The target is a transcriptional regulator from the bacterium Segeticoccus rhizosphaerae, and the sequence studied may be only one domain of it. The binder is a nanobody, numbered here sequentially along its chain. The effects described are what a structure prediction model leads one to expect; neither structures nor outcomes were measured, and real binding may differ.

Target sequence: MSAATEGLDSLIHAPARLRIMVTLAGIGADNTLSFARLQQLLDLTAGNRITHLRKLDEGGYVEMAKSRRRGSTETSVHITSAGQAAFDRYRHTLTELLGEA

The site is largely helical. Leu94, Leu97 and Leu98 form a greasy strip, with Val22 and Phe87 offering further nonpolar surface. Arg19 and Arg91 bring positive charge, and His13 and Ala14 lie in a loop.

Starting nanobody: QVQLVETGGGLVQAGGSLRLSCAASGSTDSIIAMGWFRQAPGKEREFVATIISFPEVTYYADSVKGRFTISRDNGKNMVYLQMHSLKPEDTAIYYCAAIAMTVGNDPGYVIYWGQGTQVTVSS

A model of the two together, with the target as the first chain:
Amino acid sequence: MSAATEGLDSLIHAPARLRIMVTLAGIGADNTLSFARLQQLLDLTAGNRITHLRKLDEGGYVEMAKSRRRGSTETSVHITSAGQAAFDRYRHTLTELLGEA
Amino acid sequence: QVQLVETGGGLVQAGGSLRLSCAASGSTDSIIAMGWFRQAPGKEREFVATIISFPEVTYYADSVKGRFTISRDNGKNMVYLQMHSLKPEDTAIYYCAAIAMTVGNDPGYVIYWGQGTQVTVSS
């Protein structure tokens, strides 16, 4: 059976990036997670996890920002309006793929 | 690889209820959506219901809205179709389906199907 990619957003349709988008969309665009907290929740390992966040940031679906907490600098992440819209379309596309099968 | 097995079909009188179950096994971590479809003799397979679990969102065909409920077990790869107020036109083979993400640097998707379970609604 051949794999197909048509109709699914390639920025979202990857194991790590889908998990990131699920988490950030679940807390909403008005809320952020620290980079450390996100890694803890997703049990992320190795350096390619930062690569996935950078891809989402470069694509405009998340924003990473530095902030001060308890006197130290911490990187935080949140989903953007564009990211939320893209995630909603991704979910809708899944229903269409099943409906057209 | 994912395998889907449907159970719970059978014969029921009009107005009755049945609950279908679909068990997924194998590489189930790759599943991103599941659904139910049906095919009556001589007709094309038609969509019944879909469930996506991030966050949980359900979609239904107009012909079953208000009568059928799709649900899943928390953390398990079991999906259910609770059917109420059954009509003779609901008679069909009911199939479970799943969309799974493929492996690789540029993943795609694959759709898996179960073997089906017969639902027969008598007048």

In the starting design, CDR1 residues Ile32 and Ala33 met target Leu94, CDR2 reached toward Val22, Phe87 and Arg91, and CDR3 covered the strip and the His13 loop. This design was the first template.

Round 1: I32L, T50I and I99V

Three substitutions were made together. In the template, binder Ile32 (CDR1) touched target Leu94, Thr50 (CDR2) lay against Thr95 and Leu98, and Ile99 (CDR3) packed against Leu94 and Leu98. The model expected the triple change to leave the binder's hold on the target looser than the template's, so the template was kept. No reliable placement was predicted, so there are no new contacts to explain the loss, and it cannot be assigned to one substitution.

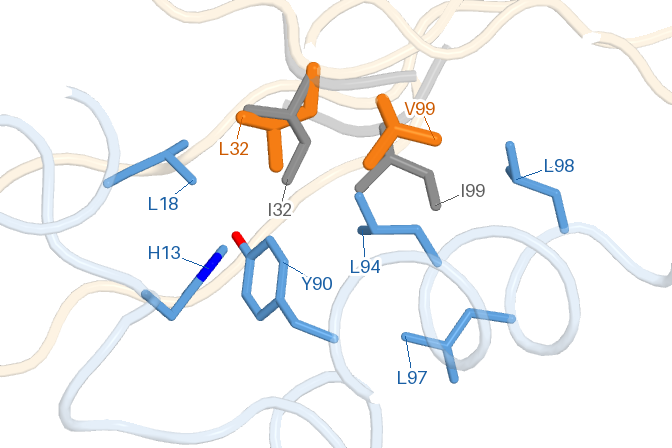
I32L and I99V near target Leu94, Leu97 and Leu98, with the old side chains gray, the new ones orange and the target's residues blue. In every panel, a dashed line is a polar contact in that particular model; the text follows the consensus of the predictions, so the two can differ.

Round 2: F54Y

Phe54, in CDR2, packed against target Leu18, Val22, Phe87, Tyr90 and Arg91. The binder with F54Y was predicted to bind the target about as avidly as the template, which stayed in place. Tyr54 kept only its Val22 contact. The ring is retained and a polar hydroxyl added, but the contacts do not show why so much lost packing cost so little.

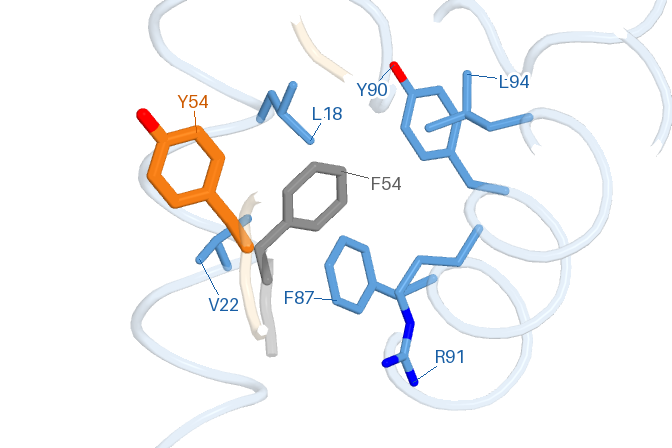
F54Y beside target Val22, Phe87 and Arg91.

Round 3: V57L, D106S and G108S

Val57 (CDR2) grazed target Arg91, Asp106 (CDR3) grazed Thr5, and Gly108 (CDR3) made a backbone hydrogen bond to His13. My reading of the combined substitution is a probable gain in affinity, as modelled, and it became the new template. Leu57 now packed on Arg91, His92 and Thr95, while Ser106 had no steady contact and Ser108 kept the backbone bond. Phe54 and Pro55 gained backbone hydrogen bonds to Arg91, though Phe54 lost Leu18. The larger leucine may have helped by covering more surface, but the three changes were not separated.

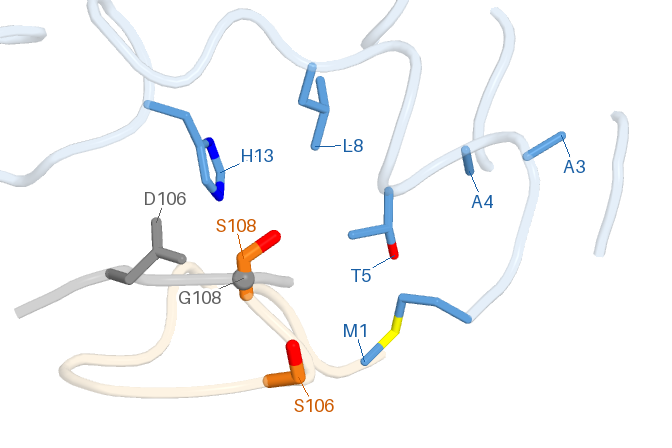
G108S and D106S near target Thr5, Leu8 and His13.

Round 4: E56N, M101F and V103S

Glu56 (CDR2) lay at the edge of target Arg91. In CDR3, Met101 packed against His13, Ala14, Pro15 and Leu18, and Val103 brushed Pro15. For the target, the combination was predicted to be unfavorable, and the template was retained. Phe101 kept all four of Met101's contacts, whereas Asn56 and Ser103 had none that were steady. The binder also shifted, with Ala33 losing Leu94 and Phe47 losing Gly99. Removing a negative charge near Arg91 and a nonpolar side chain near Pro15 may both have hurt, but the shares are unknown.

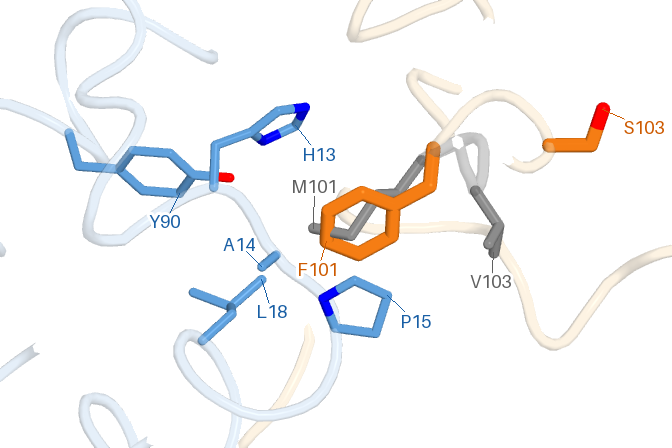
M101F and V103S near target His13, Ala14, Pro15 and Leu18.

Round 5: A33I, I52M, P55G and P107T

Ala33 (CDR1) packed on target Leu94. In CDR2, Ile52 touched Arg91, Leu94 and Thr95, and Pro55 both packed on Arg91 and formed a backbone hydrogen bond to it. Pro107 (CDR3) had no steady contact. Within the binder, this fourfold change was predicted to increase affinity for the target, and it became the new template. Ile33 stayed on Leu94, Met52 moved to Val22, Gly55 only grazed Val22, and Thr107 remained without steady contact. The whole pose shifted, bringing Ile32 and Phe54 onto Leu18. Greater nonpolar bulk at position 33 may have contributed, but no single substitution can be credited.

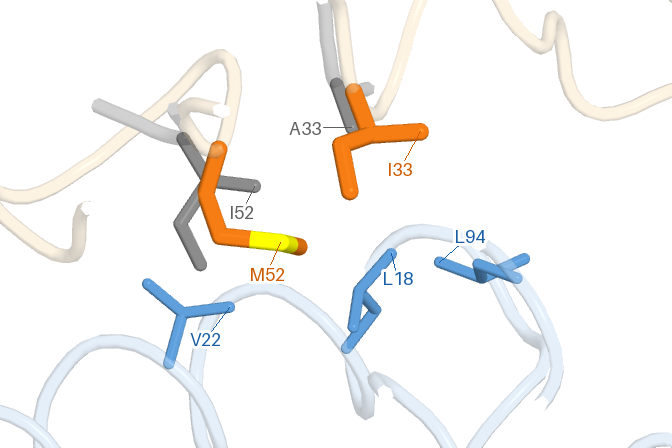
I52M and A33I near target Leu18, Val22 and Leu94, with the old binder laid onto the new pose.

Round 6: G55H, A98I and I99M

Gly55 (CDR2) sat at the edge of target Val22, Ala98 (CDR3) at the edge of Leu98, and Ile99 (CDR3) packed on Leu94 and Leu98. Together the substitutions were predicted to leave the binder's hold much looser than the template's, and they were not carried forward. The model gave no dependable arrangement for the variant. All three new side chains are larger than or differently shaped from the old, so crowding is possible, but the contacts cannot confirm it.

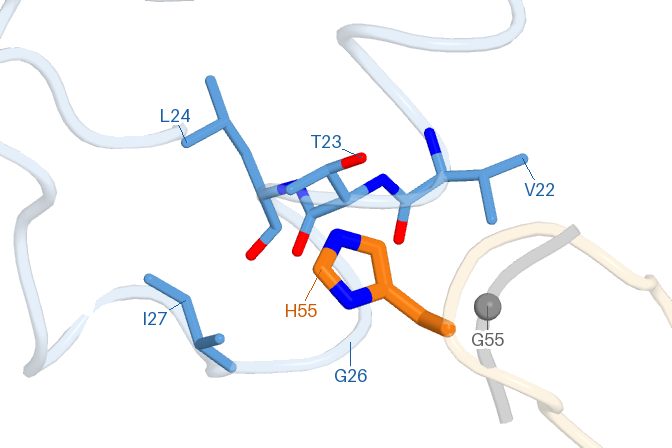
G55H near target Val22 and Gly26, with the variant laid onto the earlier design's pose.

Round 7: M34I

Met34, in CDR1, had no steady contact with the target. The binder with M34I was expected to bind about as avidly as the template, which was kept. Ile34 made no steady contact either, though Phe54 lost Leu18 and Tyr59 lost its hydrogen bond to Arg91. Exchanging one nonpolar side chain for another away from the target plausibly explains the small effect.

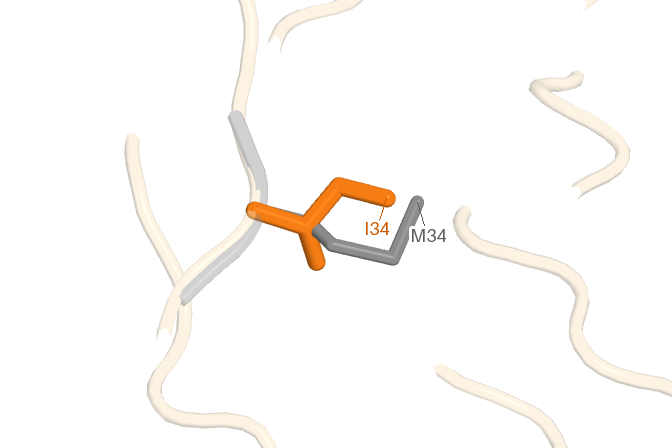
M34I, with no target residue close enough to be drawn.

Round 8: F54Y, M101F and I111F

Phe54 (CDR2) packed on target Leu18, Arg19 and Val22. In CDR3, Met101 touched His13, Ala14, Pro15 and Leu18, and Ile111 touched Leu97, Leu98 and Ala101. My reading is a probable loss in affinity for the combination, again a prediction, and the template stood. Tyr54 gave up Leu18, while Phe101 and Phe111 kept every contact of the residues they replaced. The contacts therefore explain little of the loss; the added aromatic bulk may have fitted less well.

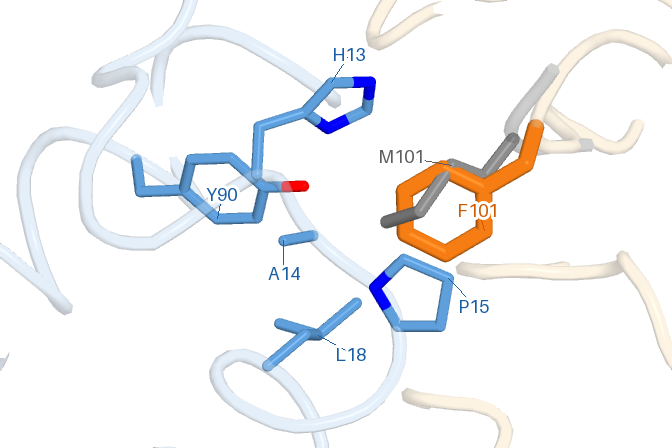
M101F near target His13, Ala14, Pro15 and Leu18.

Round 9: I32T, I33M, L57R and Y59H

Ile32 packed on target Leu18 and Leu94, and Ile33 on Leu94, both from CDR1. In CDR2, Leu57 lay against Val22, Gly26 and Phe87, while Tyr59 packed on Arg91 and hydrogen-bonded to it. For the target, this combination was predicted to be strongly unfavorable, and the template was retained. No trustworthy pose emerged. Placing a charged arginine where leucine had met a nonpolar patch is a likely contributor, though the four effects remain entangled.

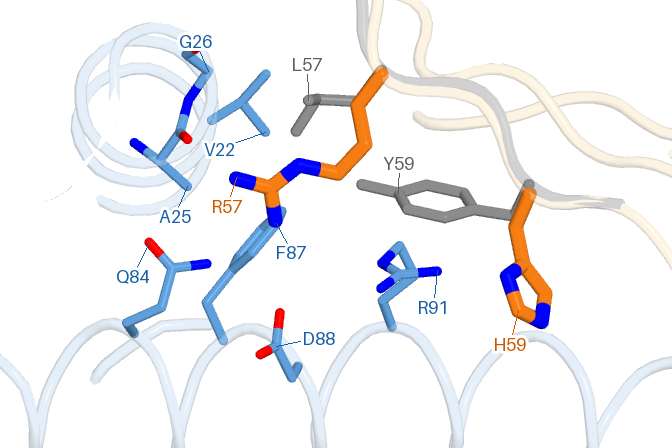
L57R and Y59H near target Val22, Phe87 and Arg91, with the variant laid onto the earlier design's pose.

Round 10: L57F, Y59R, I99G and S108A

Leu57 and Tyr59 (CDR2) held the contacts just described. In CDR3, Ile99 packed on target Leu94 and Leu98, and Ser108 made a backbone hydrogen bond to His13. Within the binder, the fourfold change was predicted to decrease affinity for the target greatly, so it was dropped. The model could not place the variant with confidence. Glycine at 99 removes a nonpolar side chain, and arginine at 59 sets like charge near Arg91; either could have contributed.

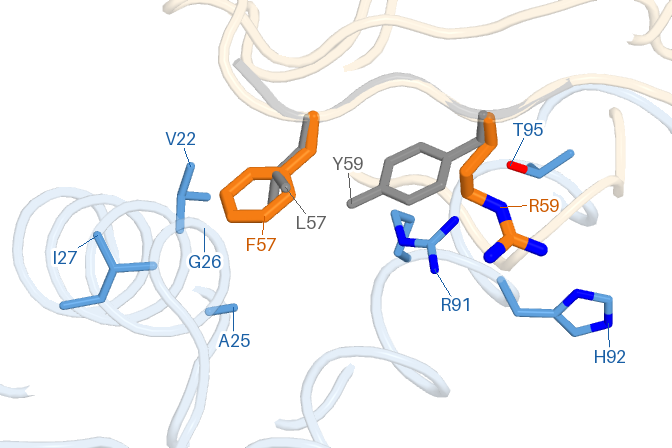
L57F and Y59R near target Val22, Gly26 and Arg91, with the variant laid onto the earlier design's pose.

Round 11: Y59D

Tyr59 (CDR2) packed on target Arg91 and hydrogen-bonded to it. By prediction, Y59D left the binder's hold about as it was, and the template did not change. Asp59 formed a salt bridge with Arg91, while Leu57 gained Arg91 and lost Gly26. The opposite charge probably compensated for the missing aromatic ring.

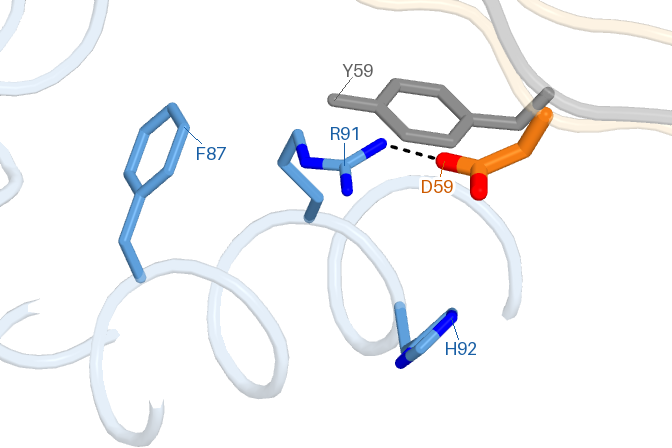
Y59D near target Phe87, Arg91 and His92.

Round 12: T50I

Thr50, in CDR2, only grazed target Thr95 in the current template. The binder with T50I was predicted to bind far less avidly than the template, which was kept. No settled pose was obtained. As the only substitution, T50I accounts for the loss here; isoleucine's greater bulk and lack of a hydroxyl may both matter, but no contacts exist to decide.

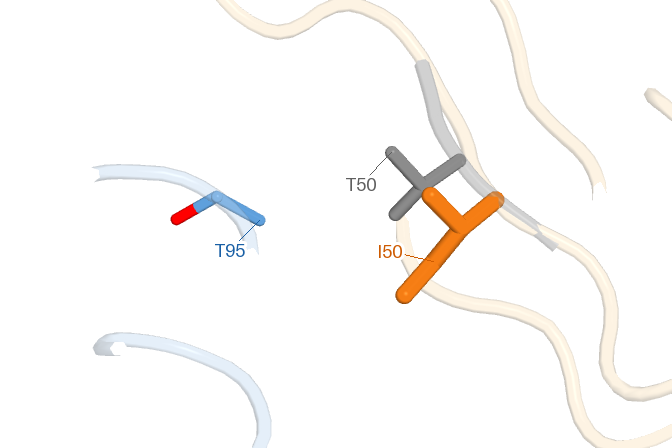
T50I near target Thr95.

Round 13: Y59L

Tyr59 again began with its packing and hydrogen bond to target Arg91. My reading of Y59L is probably no real difference in predicted affinity, and the template remained. Leu59 packed on Arg91 and His92, and Thr50 gained a hydrogen bond to Thr95. Met52 gained Arg91 and Leu94, while Leu57 lost Gly26 and Ile111 lost Leu97. These gains may have offset the lost polar contact.

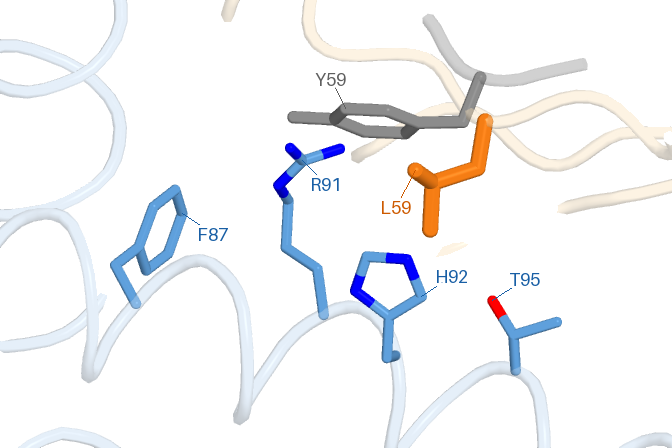
Y59L near target Arg91, His92 and Thr95.

Round 14: F54E

Phe54 (CDR2) packed on target Leu18, Arg19 and Val22. For the target, F54E was predicted to have essentially no effect, and the template was kept. Glu54 lost Leu18 and Val22 but formed a salt bridge with Arg19. Attraction between opposite charges may have paid for the lost nonpolar packing.

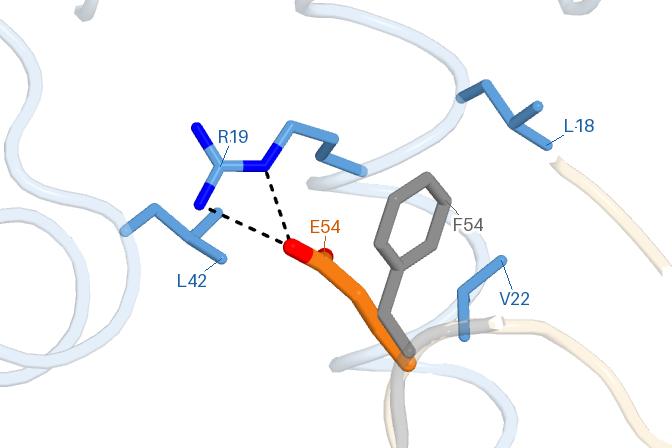
F54E near target Leu18, Arg19 and Val22.

Round 15: I33L

Ile33 (CDR1) packed on target Leu94. Within the binder, I33L was not predicted to alter affinity for the target appreciably, so the template stayed. Leu33 made the same contact, as might be expected of two nonpolar side chains of equal size.

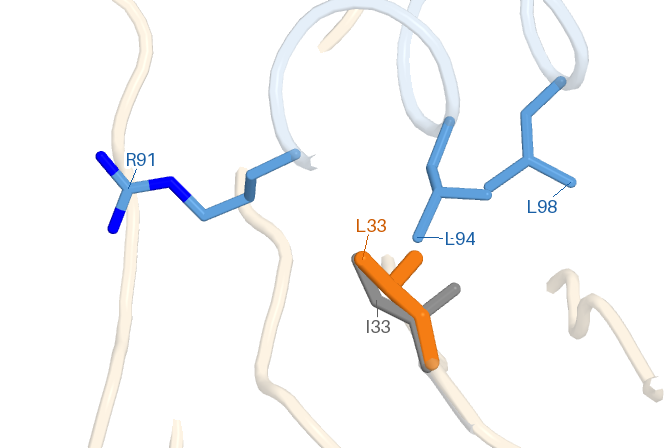
I33L near target Arg91, Leu94 and Leu98.

Round 16: I33Y

The same Ile33, with its single contact on target Leu94, was replaced by tyrosine. The predicted result was a tighter hold than the template's, and I33Y was carried forward. Tyr33 packed on Arg91, Leu94, Thr95 and Leu98 and hydrogen-bonded to Thr95. Ala97 gained Leu98, while Tyr59 lost its hydrogen bond to Arg91. Tyrosine's larger ring and polar hydroxyl probably explain the gain, since leucine added neither.

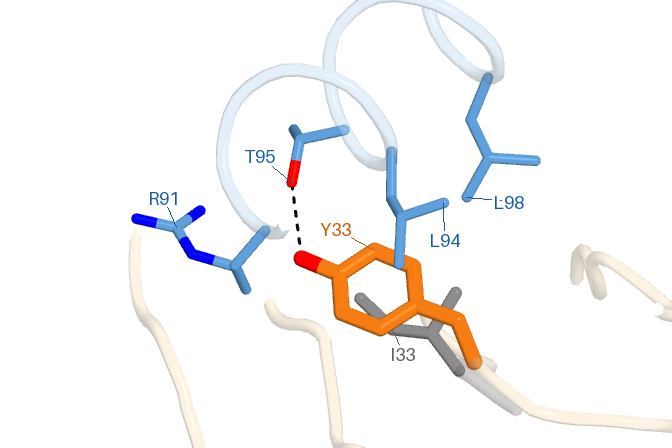
I33Y near target Arg91, Leu94, Thr95 and Leu98.

Round 17: I32M, Y59S, S108R and Y109D

Ile32 (CDR1) packed on target Leu18 and Leu94, and Tyr59 (CDR2) on Arg91. In CDR3, Ser108 made its backbone hydrogen bond to His13, and Tyr109 packed on Ala4, Leu8 and Leu97. The binder carrying all four substitutions was predicted to bind far less avidly than the template, which was retained. No credible pose was found. Putting a charged aspartate among nonpolar residues is a likely cost of Y109D, but its share was not isolated.

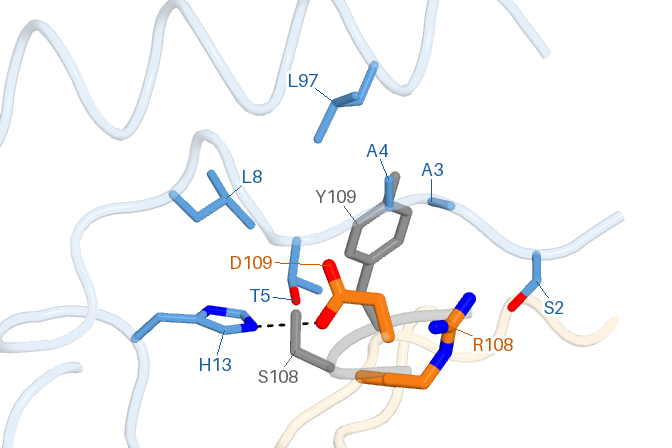
Y109D and S108R near target Ala4, Leu8, His13 and Leu97.

The final design

The best design overall was therefore the one carrying I33Y, built on the changes kept from rounds 3 and 5. It was predicted to bind far better than the starting nanobody.

Final nanobody: QVQLVETGGGLVQAGGSLRLSCAASGSTDSIIYMGWFRQAPGKEREFVATIMSFGELTYYADSVKGRFTISRDNGKNMVYLQMHSLKPEDTAIYYCAAIAMTVGNSTSYVIYWGQGTQVTVSS

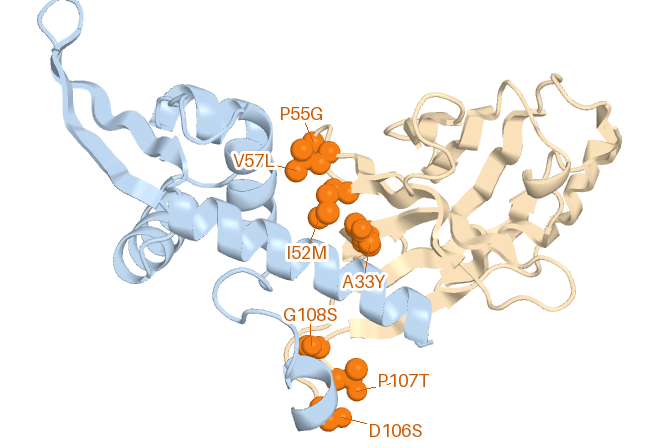
The whole final complex, with the target pale blue, the binder pale orange and the side chains that differ from the start shown as orange spheres.

What this target wants from a binder

The predictions favor a nonpolar core set against Leu94, Leu97 and Leu98, with a few polar contacts at its edge. Position 33 gives the clearest lesson: leucine matched isoleucine, whereas tyrosine improved on it by spanning the strip and bonding to Thr95. Thr50 is best left alone, since isoleucine there was harmful by itself.

Ile32 and Ile99 also face the strip, and Tyr109 meets Ala4, Leu8 and Leu97. Every set of changes that included one of these positions fared worse, which favors keeping them, although none was tested singly. Met101 deserves similar caution: phenylalanine preserved its contacts near His13 and Pro15, yet appeared only in losing combinations. Leucine at 57 suits the patch of Val22, Gly26 and Phe87, but the evidence for it, and against arginine or phenylalanine there, is likewise shared with other substitutions.

Positions 54 and 59 are more forgiving. Phenylalanine, tyrosine or glutamate could serve at 54, and tyrosine, aspartate or leucine at 59, with acidic side chains able to pair with Arg19 and Arg91 respectively. The backbone bond from position 108 to His13 survived the change from glycine to serine and seems worth preserving. The predictions advise against stacking several changes across the core at once, and they give reason for caution about placing charge against its nonpolar surface or more positive charge beside Arg91.